Reading the interface between a minibinder and AlbC

The target, the putative bacterial ABC transporter ATP-binding protein AlbC: MFMQAGKVGKSASNEGEERRHLLSMKGLAAWYRAETDAVISNLNLEIGPHQIIGLVGLNGAGKSTLLHVLSGIHRHYSLERLLWKNEETSLTSPAFKRSRYTVFSEDESFEYFTFEEYVRHVFQSYGQEVRNEILDELVAGFKFQNYRNSFLGQLSMGSRRKAYLITGFALRPELLLLDEPVNGLDFESTEFLYRMMNEYRRHGAILFSSHVLESLCLTSDSIIILEAGSIRHTFLQGDMDPEFIRGVLNK

The starting minibinder: SKESPELWQAKRELLFKIMDLGATSEQKKELLEELASKLGEEDAKNLFEYFKQAVLMVSTFQD

Structure prediction before any mutation:
Amino acid sequence: MFMQAGKVGKSASNEGEERRHLLSMKGLAAWYRAETDAVISNLNLEIGPHQIIGLVGLNGAGKSTLLHVLSGIHRHYSLERLLWKNEETSLTSPAFKRSRYTVFSEDESFEYFTFEEYVRHVFQSYGQEVRNEILDELVAGFKFQNYRNSFLGQLSMGSRRKAYLITGFALRPELLLLDEPVNGLDFESTEFLYRMMNEYRRHGAILFSSHVLESLCLTSDSIIILEAGSIRHTFLQGDMDPEFIRGVLNK
Amino acid sequence: SKESPELWQAKRELLFKIMDLGATSEQKKELLEELASKLGEEDAKNLFEYFKQAVLMVSTFQD
Repeated sequence: MFMQAGKVGKSASNEGEERRHLLSMKGLAAWYRAETDAVISNLNLEIGPHQIIGLVGLNGAGKSTLLHVLSGIHRHYSLERLLWKNEETSLTSPAFKRSRYTVFSEDESFEYFTFEEYVRHVFQSYGQEVRNEILDELVAGFKFQNYRNSFLGQLSMGSRRKAYLITGFALRPELLLLDEPVNGLDFESTEFLYRMMNEYRRHGAILFSSHVLESLCLTSDSIIILEAGSIRHTFLQGDMDPEFIRGVLNK
Repeated sequence: SKESPELWQAKRELLFKIMDLGATSEQKKELLEELASKLGEEDAKNLFEYFKQAVLMVSTFQD
């Protein structure tokens, strides 16, 4: 007979394996002018750790609004409940802000910083040291070496997007938010982005919007269809059939 | 179309100070006053608010 001295029933089941989500959001409504004209209505969202979630929908469906709410930039919302790692929180809490980073579809705000200055200040704000090996790899992958000391305001829109993508992937937040990250990228940069997104599961979760089925199907663990400010359908990994997804979008 | 080197540098310094963890309200006020002398009061205030919003997007700080 084999005897075990260790104790079972201890906290291991409570520390990580019982956690089914990284973010849980319930009852989100969001508007620009008036709550009666809401862009998002009663939206529930779950994000698992190490999960890539694609958002798809027609323009005006609420994709960017949802990402902007989660980023903290969109302030006209109401919410029944927000859990981060199973604890109640708010979209403005410092702990949650340190755990996320957003790459917006357009951002001209930091035109007076060089790329190197921007990265240094963002990492300082997050209380992190720059991991130069990781940063250099991302710079090389996007062929961004010649722009490292360029002012962000002097970059084309596509090159500026690469600057923010490099920063986000180098920062490795637990939640990375990407608003149309493929838009404006050339073929080689898009292929590199897909590889970086797929590898990112080791570090955290991604929520991204796209209108390109290839992006969604090549990267996502689940795809959420937004329509008129609410979730119309969710595709799980076993349902990643482009023709089926296209059929649902066209209805 | 292109702004003077002096104006450009003043805007850059303001953005740096808003991003700087150690910058005081007085230091920011001094730069804002310098910008107001170059842009006018309304435009300097609008630029200051624009930079504050940008910093909030990438910052973990309370305003």

The site includes the target's aromatic loop residues Phe110, Tyr112, Phe113 and Phe151, a helical stretch from Glu117 to Tyr126, and a region around Ile73 and Lys97. The binder meets it mainly with its first and third helices. Below, residues numbered up to 63 are the binder's, and all higher numbers are the target's.

All structures and outcomes here are computed rather than measured, so every verdict on binding is a computational prediction. Each step is compared with the reference, the best design up to that point.

1. What happens with Glu3→Leu and Phe61→Asp, at opposite ends of the binder's chain? The variant is expected to be a much weaker binder, and has no reliable docked model. Glu3, in the opening loop, hydrogen-bonds to Tyr112 in the reference, which a leucine side chain cannot do. Phe61, ending helix 3, bonds to Lys97 through its backbone, so the cost of aspartate there is less obvious.

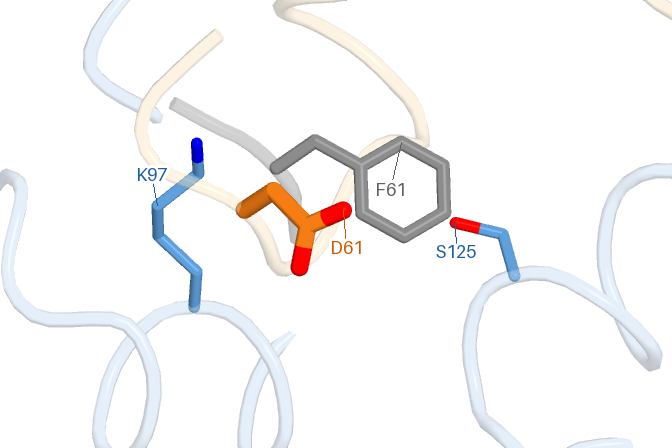
Phe61→Asp near target Lys97 and Ser125, with the old side chain gray, the new one orange and target residues blue. These views use one predicted model apiece and draw its polar contacts as dashes; the discussion ignores those that don't recur across predictions.

2. How do Arg12→Tyr in helix 1 and Tyr50→Asn in helix 3 fare? The pair underperforms badly in silico, leaving the binder's placement uncertain. Arg12 normally forms a salt bridge with Glu117, hydrogen-bonds to the Tyr112 backbone and lies against Tyr112 and Phe151. Tyrosine lacks its charge, a plausible loss, although asparagine also removes the ring that rests on Ser109.

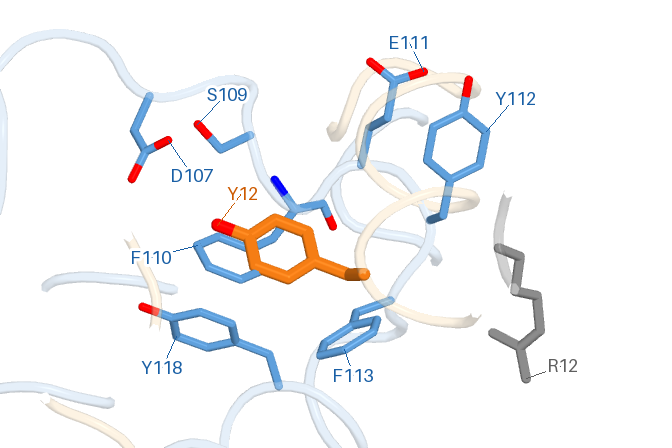
Arg12→Tyr, overlaid on the earlier pose, with target residues including Phe110, Tyr112 and Phe113.

3. What about Lys11→Asn in helix 1 with Gln62→Asp in the tail? This is predicted to be very harmful, and no trustworthy complex emerges. Lys11 lies along Tyr112, which the shorter asparagine may not reach. Gln62 only grazes Thr92 and Pro94, so its contacts say little about its share of the damage.

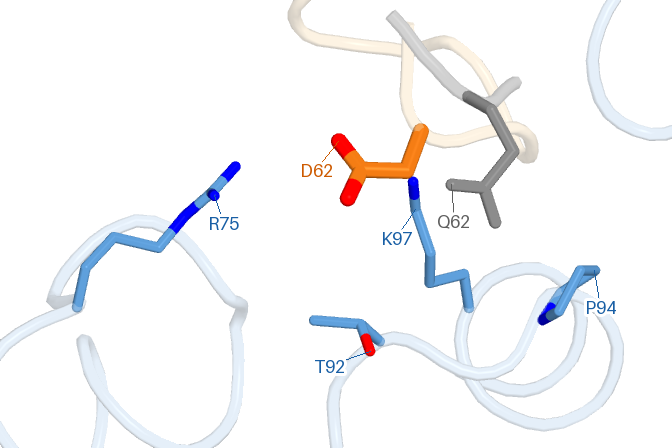
Gln62→Asp with target Arg75, Thr92, Pro94 and Lys97.

4. Where does Trp8→Ser in helix 1 lead when paired with Tyr50→Asn? It gives what is expected to be a far weaker binder, with no dependable pose. Trp8 spreads its broad ring over Tyr112 and Phe151, a surface serine is too small to cover. Asn50 also appears in step 2, so it could contribute to both setbacks.

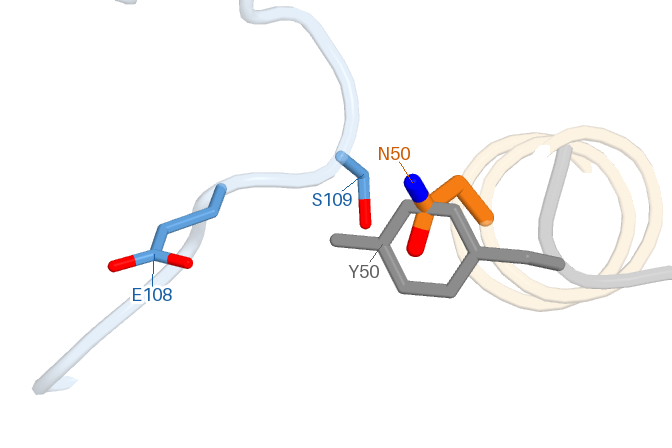
Tyr50→Asn beside target Glu108 and Ser109.

5. What is the effect of Phe16→Leu in helix 1 together with Phe61→Asp? The design plainly underperforms in silico. Phe16 spans Phe113, Glu117 and His121, whereas leucine keeps only Phe113, suggesting that the ring's reach matters. Asp61 also loses the backbone hydrogen bond to Lys97. Tyr50 gains one to the Ser109 backbone, apparently too little to compensate.

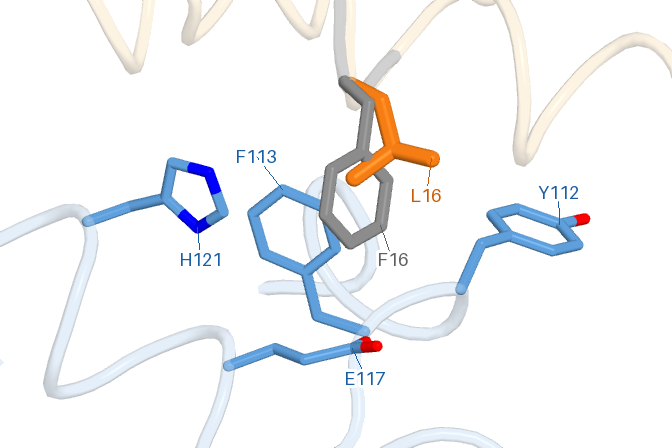
Phe16→Leu among target Tyr112, Phe113, Glu117 and His121.

6. How does helix 1 respond to Lys11→Ser and Phe16→Lys? The combination is predicted to be severely harmful, and the model cannot place the binder convincingly. Serine is probably too short to replace Lys11 against Tyr112. Lysine at 16 swaps a flat, hydrophobic ring for a flexible, charged chain, which seems a poor partner for Phe113 and His121.

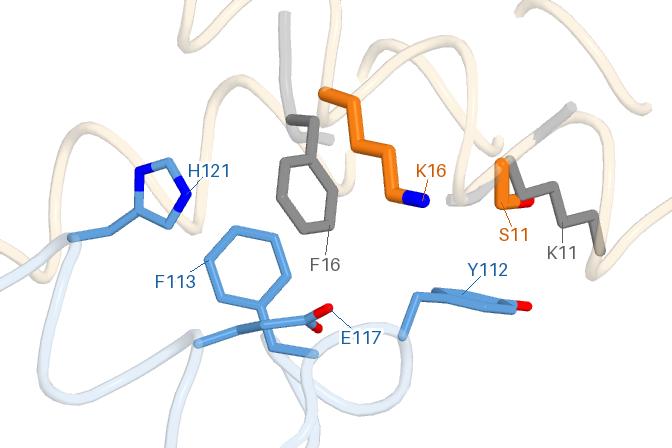
Phe16→Lys and Lys11→Ser, overlaid on the earlier pose, with target Tyr112, Phe113, Glu117 and His121.

7. What follows from Met19→Pro and Phe61→Ala? The variant falls far behind in silico, without a credible binding pose. Met19, late in helix 1, nestles against Phe113 and His121. Proline is shorter and lacks the backbone NH used in helical hydrogen bonding, so it may disturb both packing and fold. The effect of Ala61 cannot be separated out.

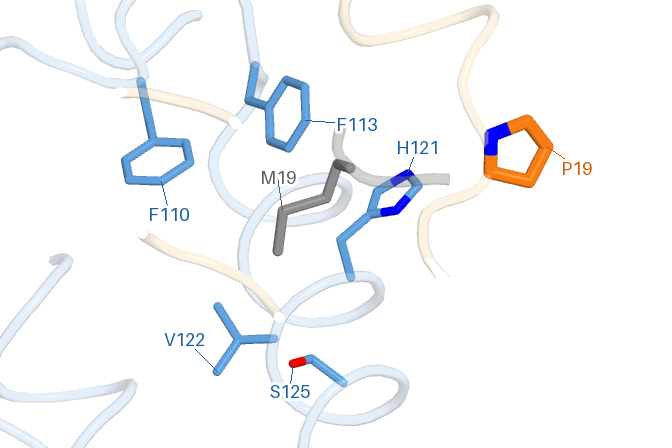
Met19→Pro, overlaid on the earlier pose, with target Phe110, Phe113, His121, Val122 and Ser125.

8. What do Phe61→Gln and Gln62→Asn do at the C-terminal end? They are predicted to be harmless, though no improvement, so the starting design remains the reference. Gln61 retains the backbone bond to Lys97, Asn62 settles against Pro94, and Thr60 picks up Tyr126. In this pose, position 61 seems able to manage without an aromatic ring.

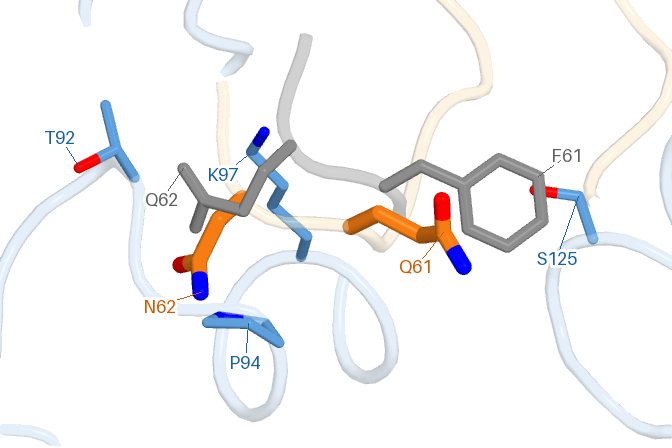
Gln62→Asn and Phe61→Gln with target Thr92, Pro94, Lys97 and Ser125.

9. How about Glu34→Tyr in helix 2 and Met57→Ile in helix 3? This design is expected to be a much stronger binder, and becomes the reference with both substitutions carried forward. Ile57 keeps methionine's contacts with Ile73 and Phe104 and adds Gly72, while Leu15 slips off Tyr112. A compact, branched side chain may suit this hydrophobic spot. Neither residue at 34 makes lasting contact with the target, but an indirect contribution remains possible.

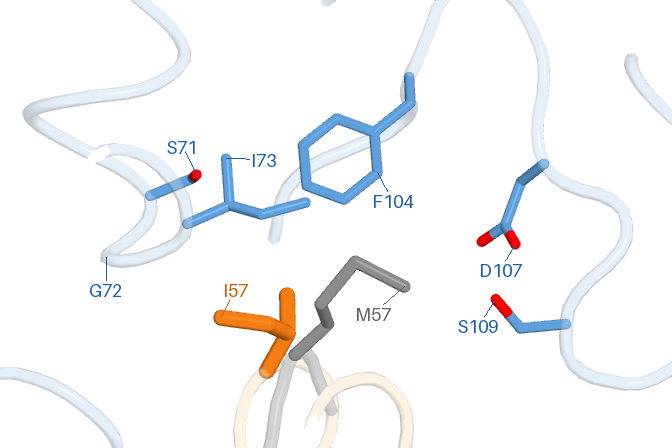
Met57→Ile with target residues including Gly72, Ile73 and Phe104.

10. What comes of Glu3→Asp in the opening loop and Gln53→Ser in helix 3? The result is about level with the reference in silico, and is not kept. Glu3 bonds to Tyr112 but sits near the similarly charged Glu111. Asp3 avoids that close approach but only brushes Tyr112, so the effects may cancel. Ser53 gives up a marginal contact with Arg75, and Leu15 returns to Tyr112.

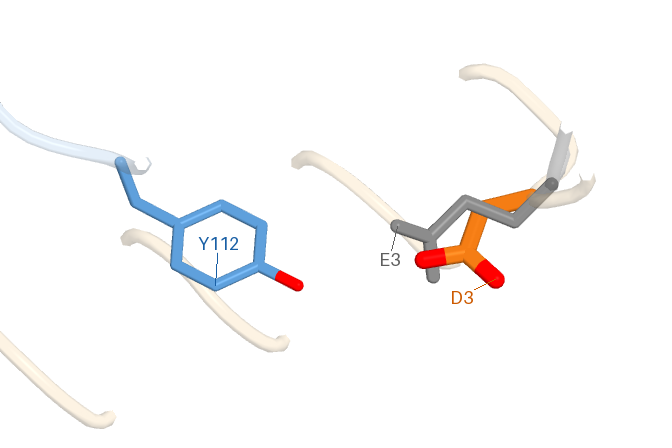
Glu3→Asp beside target Tyr112.

11. How do Glu3→Gly and Phe61→Glu compare? Together they are predicted to be harmful. Glycine has no side chain to offer Tyr112. Glu61 preserves its backbone bond to Lys97, but Leu56 loses its own, and Ile57 leaves Gly72 and Ile73. Those losses may outweigh the new contacts of Met19 with Phe110 and Tyr50 with Glu108.

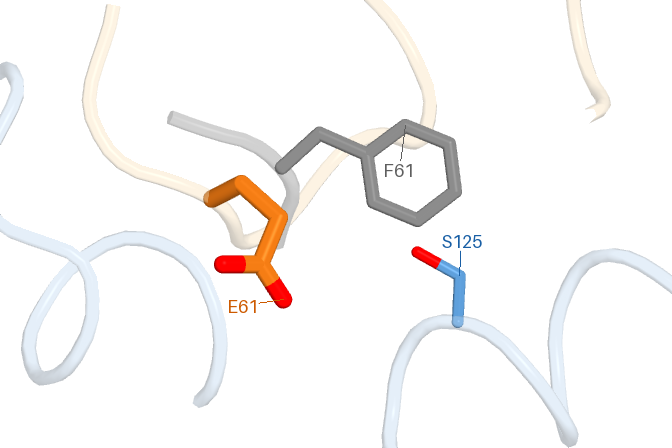
Phe61→Glu near target Ser125.

12. What happens when Leu15→Asn in helix 1 joins Tyr50→Arg in helix 3? Predicted binding is essentially unchanged, and the reference stands. Leu15 packs against Phe110 and Phe113. Asn15 drops Phe110, touches Tyr112 and Phe113, and hydrogen-bonds to the backbones of Ser109 and Tyr112. Arg50 trades Ser109 for packing on Glu108 and a salt bridge with Glu111. These polar gains may balance the losses, which include Phe16 on His121 and Ile57 on Gly72.

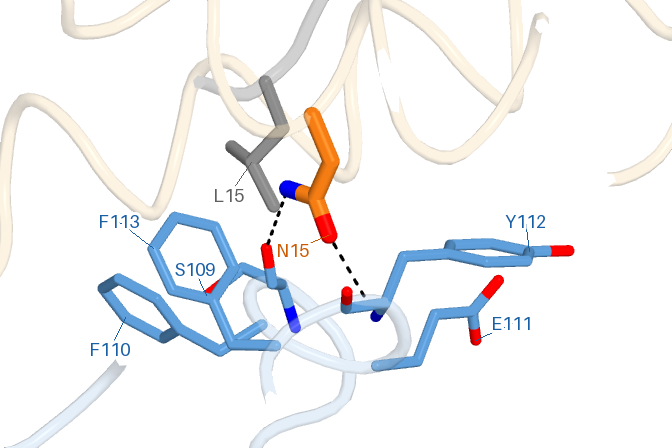
Leu15→Asn with target Ser109, Phe110, Glu111, Tyr112 and Phe113.

13. What is the result of Trp8→Phe in helix 1 and Asp63→Glu at the last position? The variant is expected to be a weaker binder. Phe8 still meets Tyr112 and Phe151, and Glu63 still touches Thr92 and forms salt bridges with Arg75 and Lys97. The contacts do not explain the drop, though a smaller ring at 8 may bury less surface.

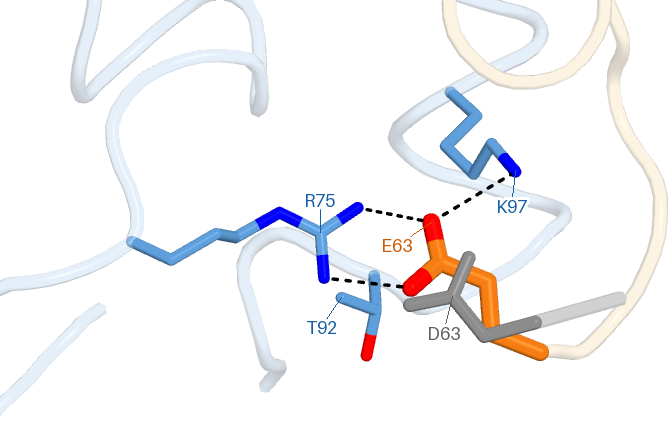
Asp63→Glu with target Arg75, Thr92 and Lys97.

14. How does the binder take Arg12→Leu in helix 1 and Ser59→Arg in helix 3? It underperforms heavily in silico, and no reliable pose is found. Leucine can form neither the salt bridge to Glu117 nor a side-chain hydrogen bond to Tyr112, echoing the loss of charge in step 2. Ser59 sits at the fringe of Lys97, Ser125 and Tyr126, where arginine could add crowding or repulsion.

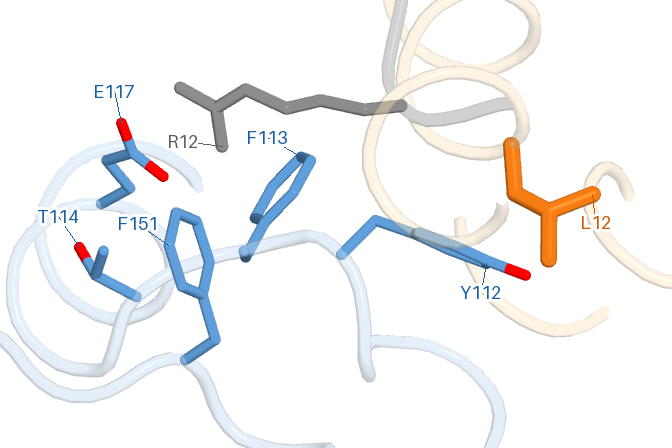
Arg12→Leu, overlaid on the earlier pose, with target residues including Tyr112, Glu117 and Phe151.

15. What does Glu3→Asp do alongside Lys17→Ala in helix 1? The pair outperforms the reference by a wide margin in silico, and both are kept. The binder shifts: Asp3 hydrogen-bonds to Tyr112 without crowding Glu111, Lys11 also bonds to Tyr112, Leu15 regains that ring, and Met19 reaches Phe110. Meanwhile Phe16 leaves Glu117, Phe51 leaves Tyr112 and Ala54 leaves Phe110. Position 17 has no stable target contact before or after. Since Asp3 brings no gain in step 10, helix-friendly alanine may help indirectly, but neither substitution is tested alone.

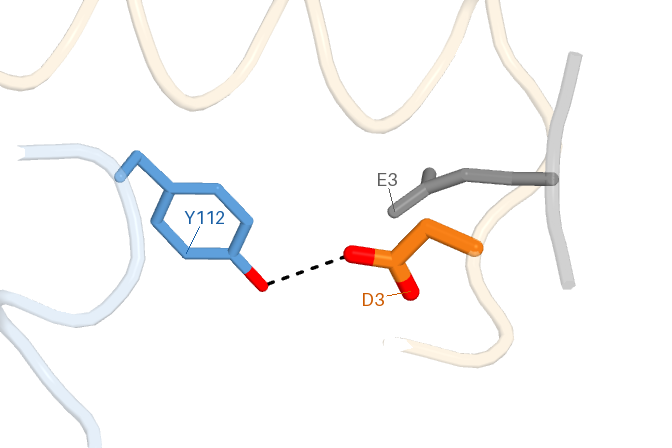
Glu3→Asp next to target Tyr112.

The design from step 15 is the best overall, with a confidently modelled interface and far stronger predicted binding than the start. It carries Glu3→Asp, Lys17→Ala, Glu34→Tyr and Met57→Ile.

Its sequence: SKDSPELWQAKRELLFAIMDLGATSEQKKELLEYLASKLGEEDAKNLFEYFKQAVLIVSTFQD

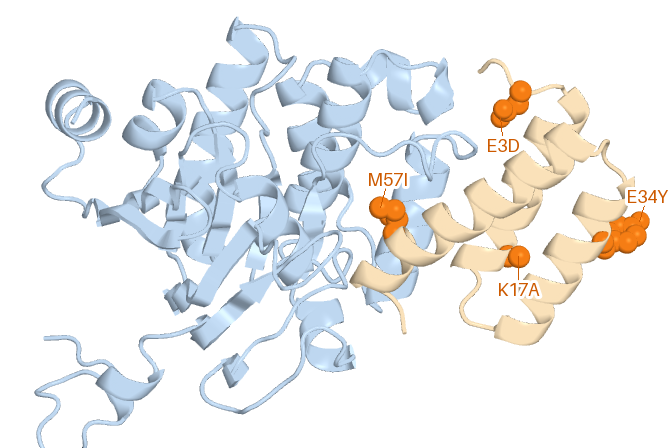
The final complex, target pale blue and binder pale orange, with side chains that differ from the start as orange spheres.

So what does AlbC want from a binder? Every step pairs substitutions, so preferences at single positions are inferences. The predictions favor a helix 1 and opening loop that surround Tyr112 and its neighbors: a short acid at 3, a large aromatic at 8, a long lysine at 11, and arginine at 12 to reach Glu117. Phe16 and Met19 supply hydrophobic cover for Phe113 and His121. Position 15 takes leucine, or asparagine when accompanied by Arg50.

On helix 3, they favor a long side chain at 50 and branched, hydrophobic Ile57 against Ile73 and Phe104. In the final pose, the backbones of Ser59 and Gln62 bond to Lys97, and Phe61 packs among Phe110, Val122, Ser125 and Tyr126, so its earlier tolerance of glutamine may no longer hold.

The predictions argue against shrinking 8, 11 or 16, removing the charge at 12, or putting proline at 19. Variants with leucine or glycine at 3, asparagine at 50, arginine at 59, or an acid at 61 also lose ground in silico.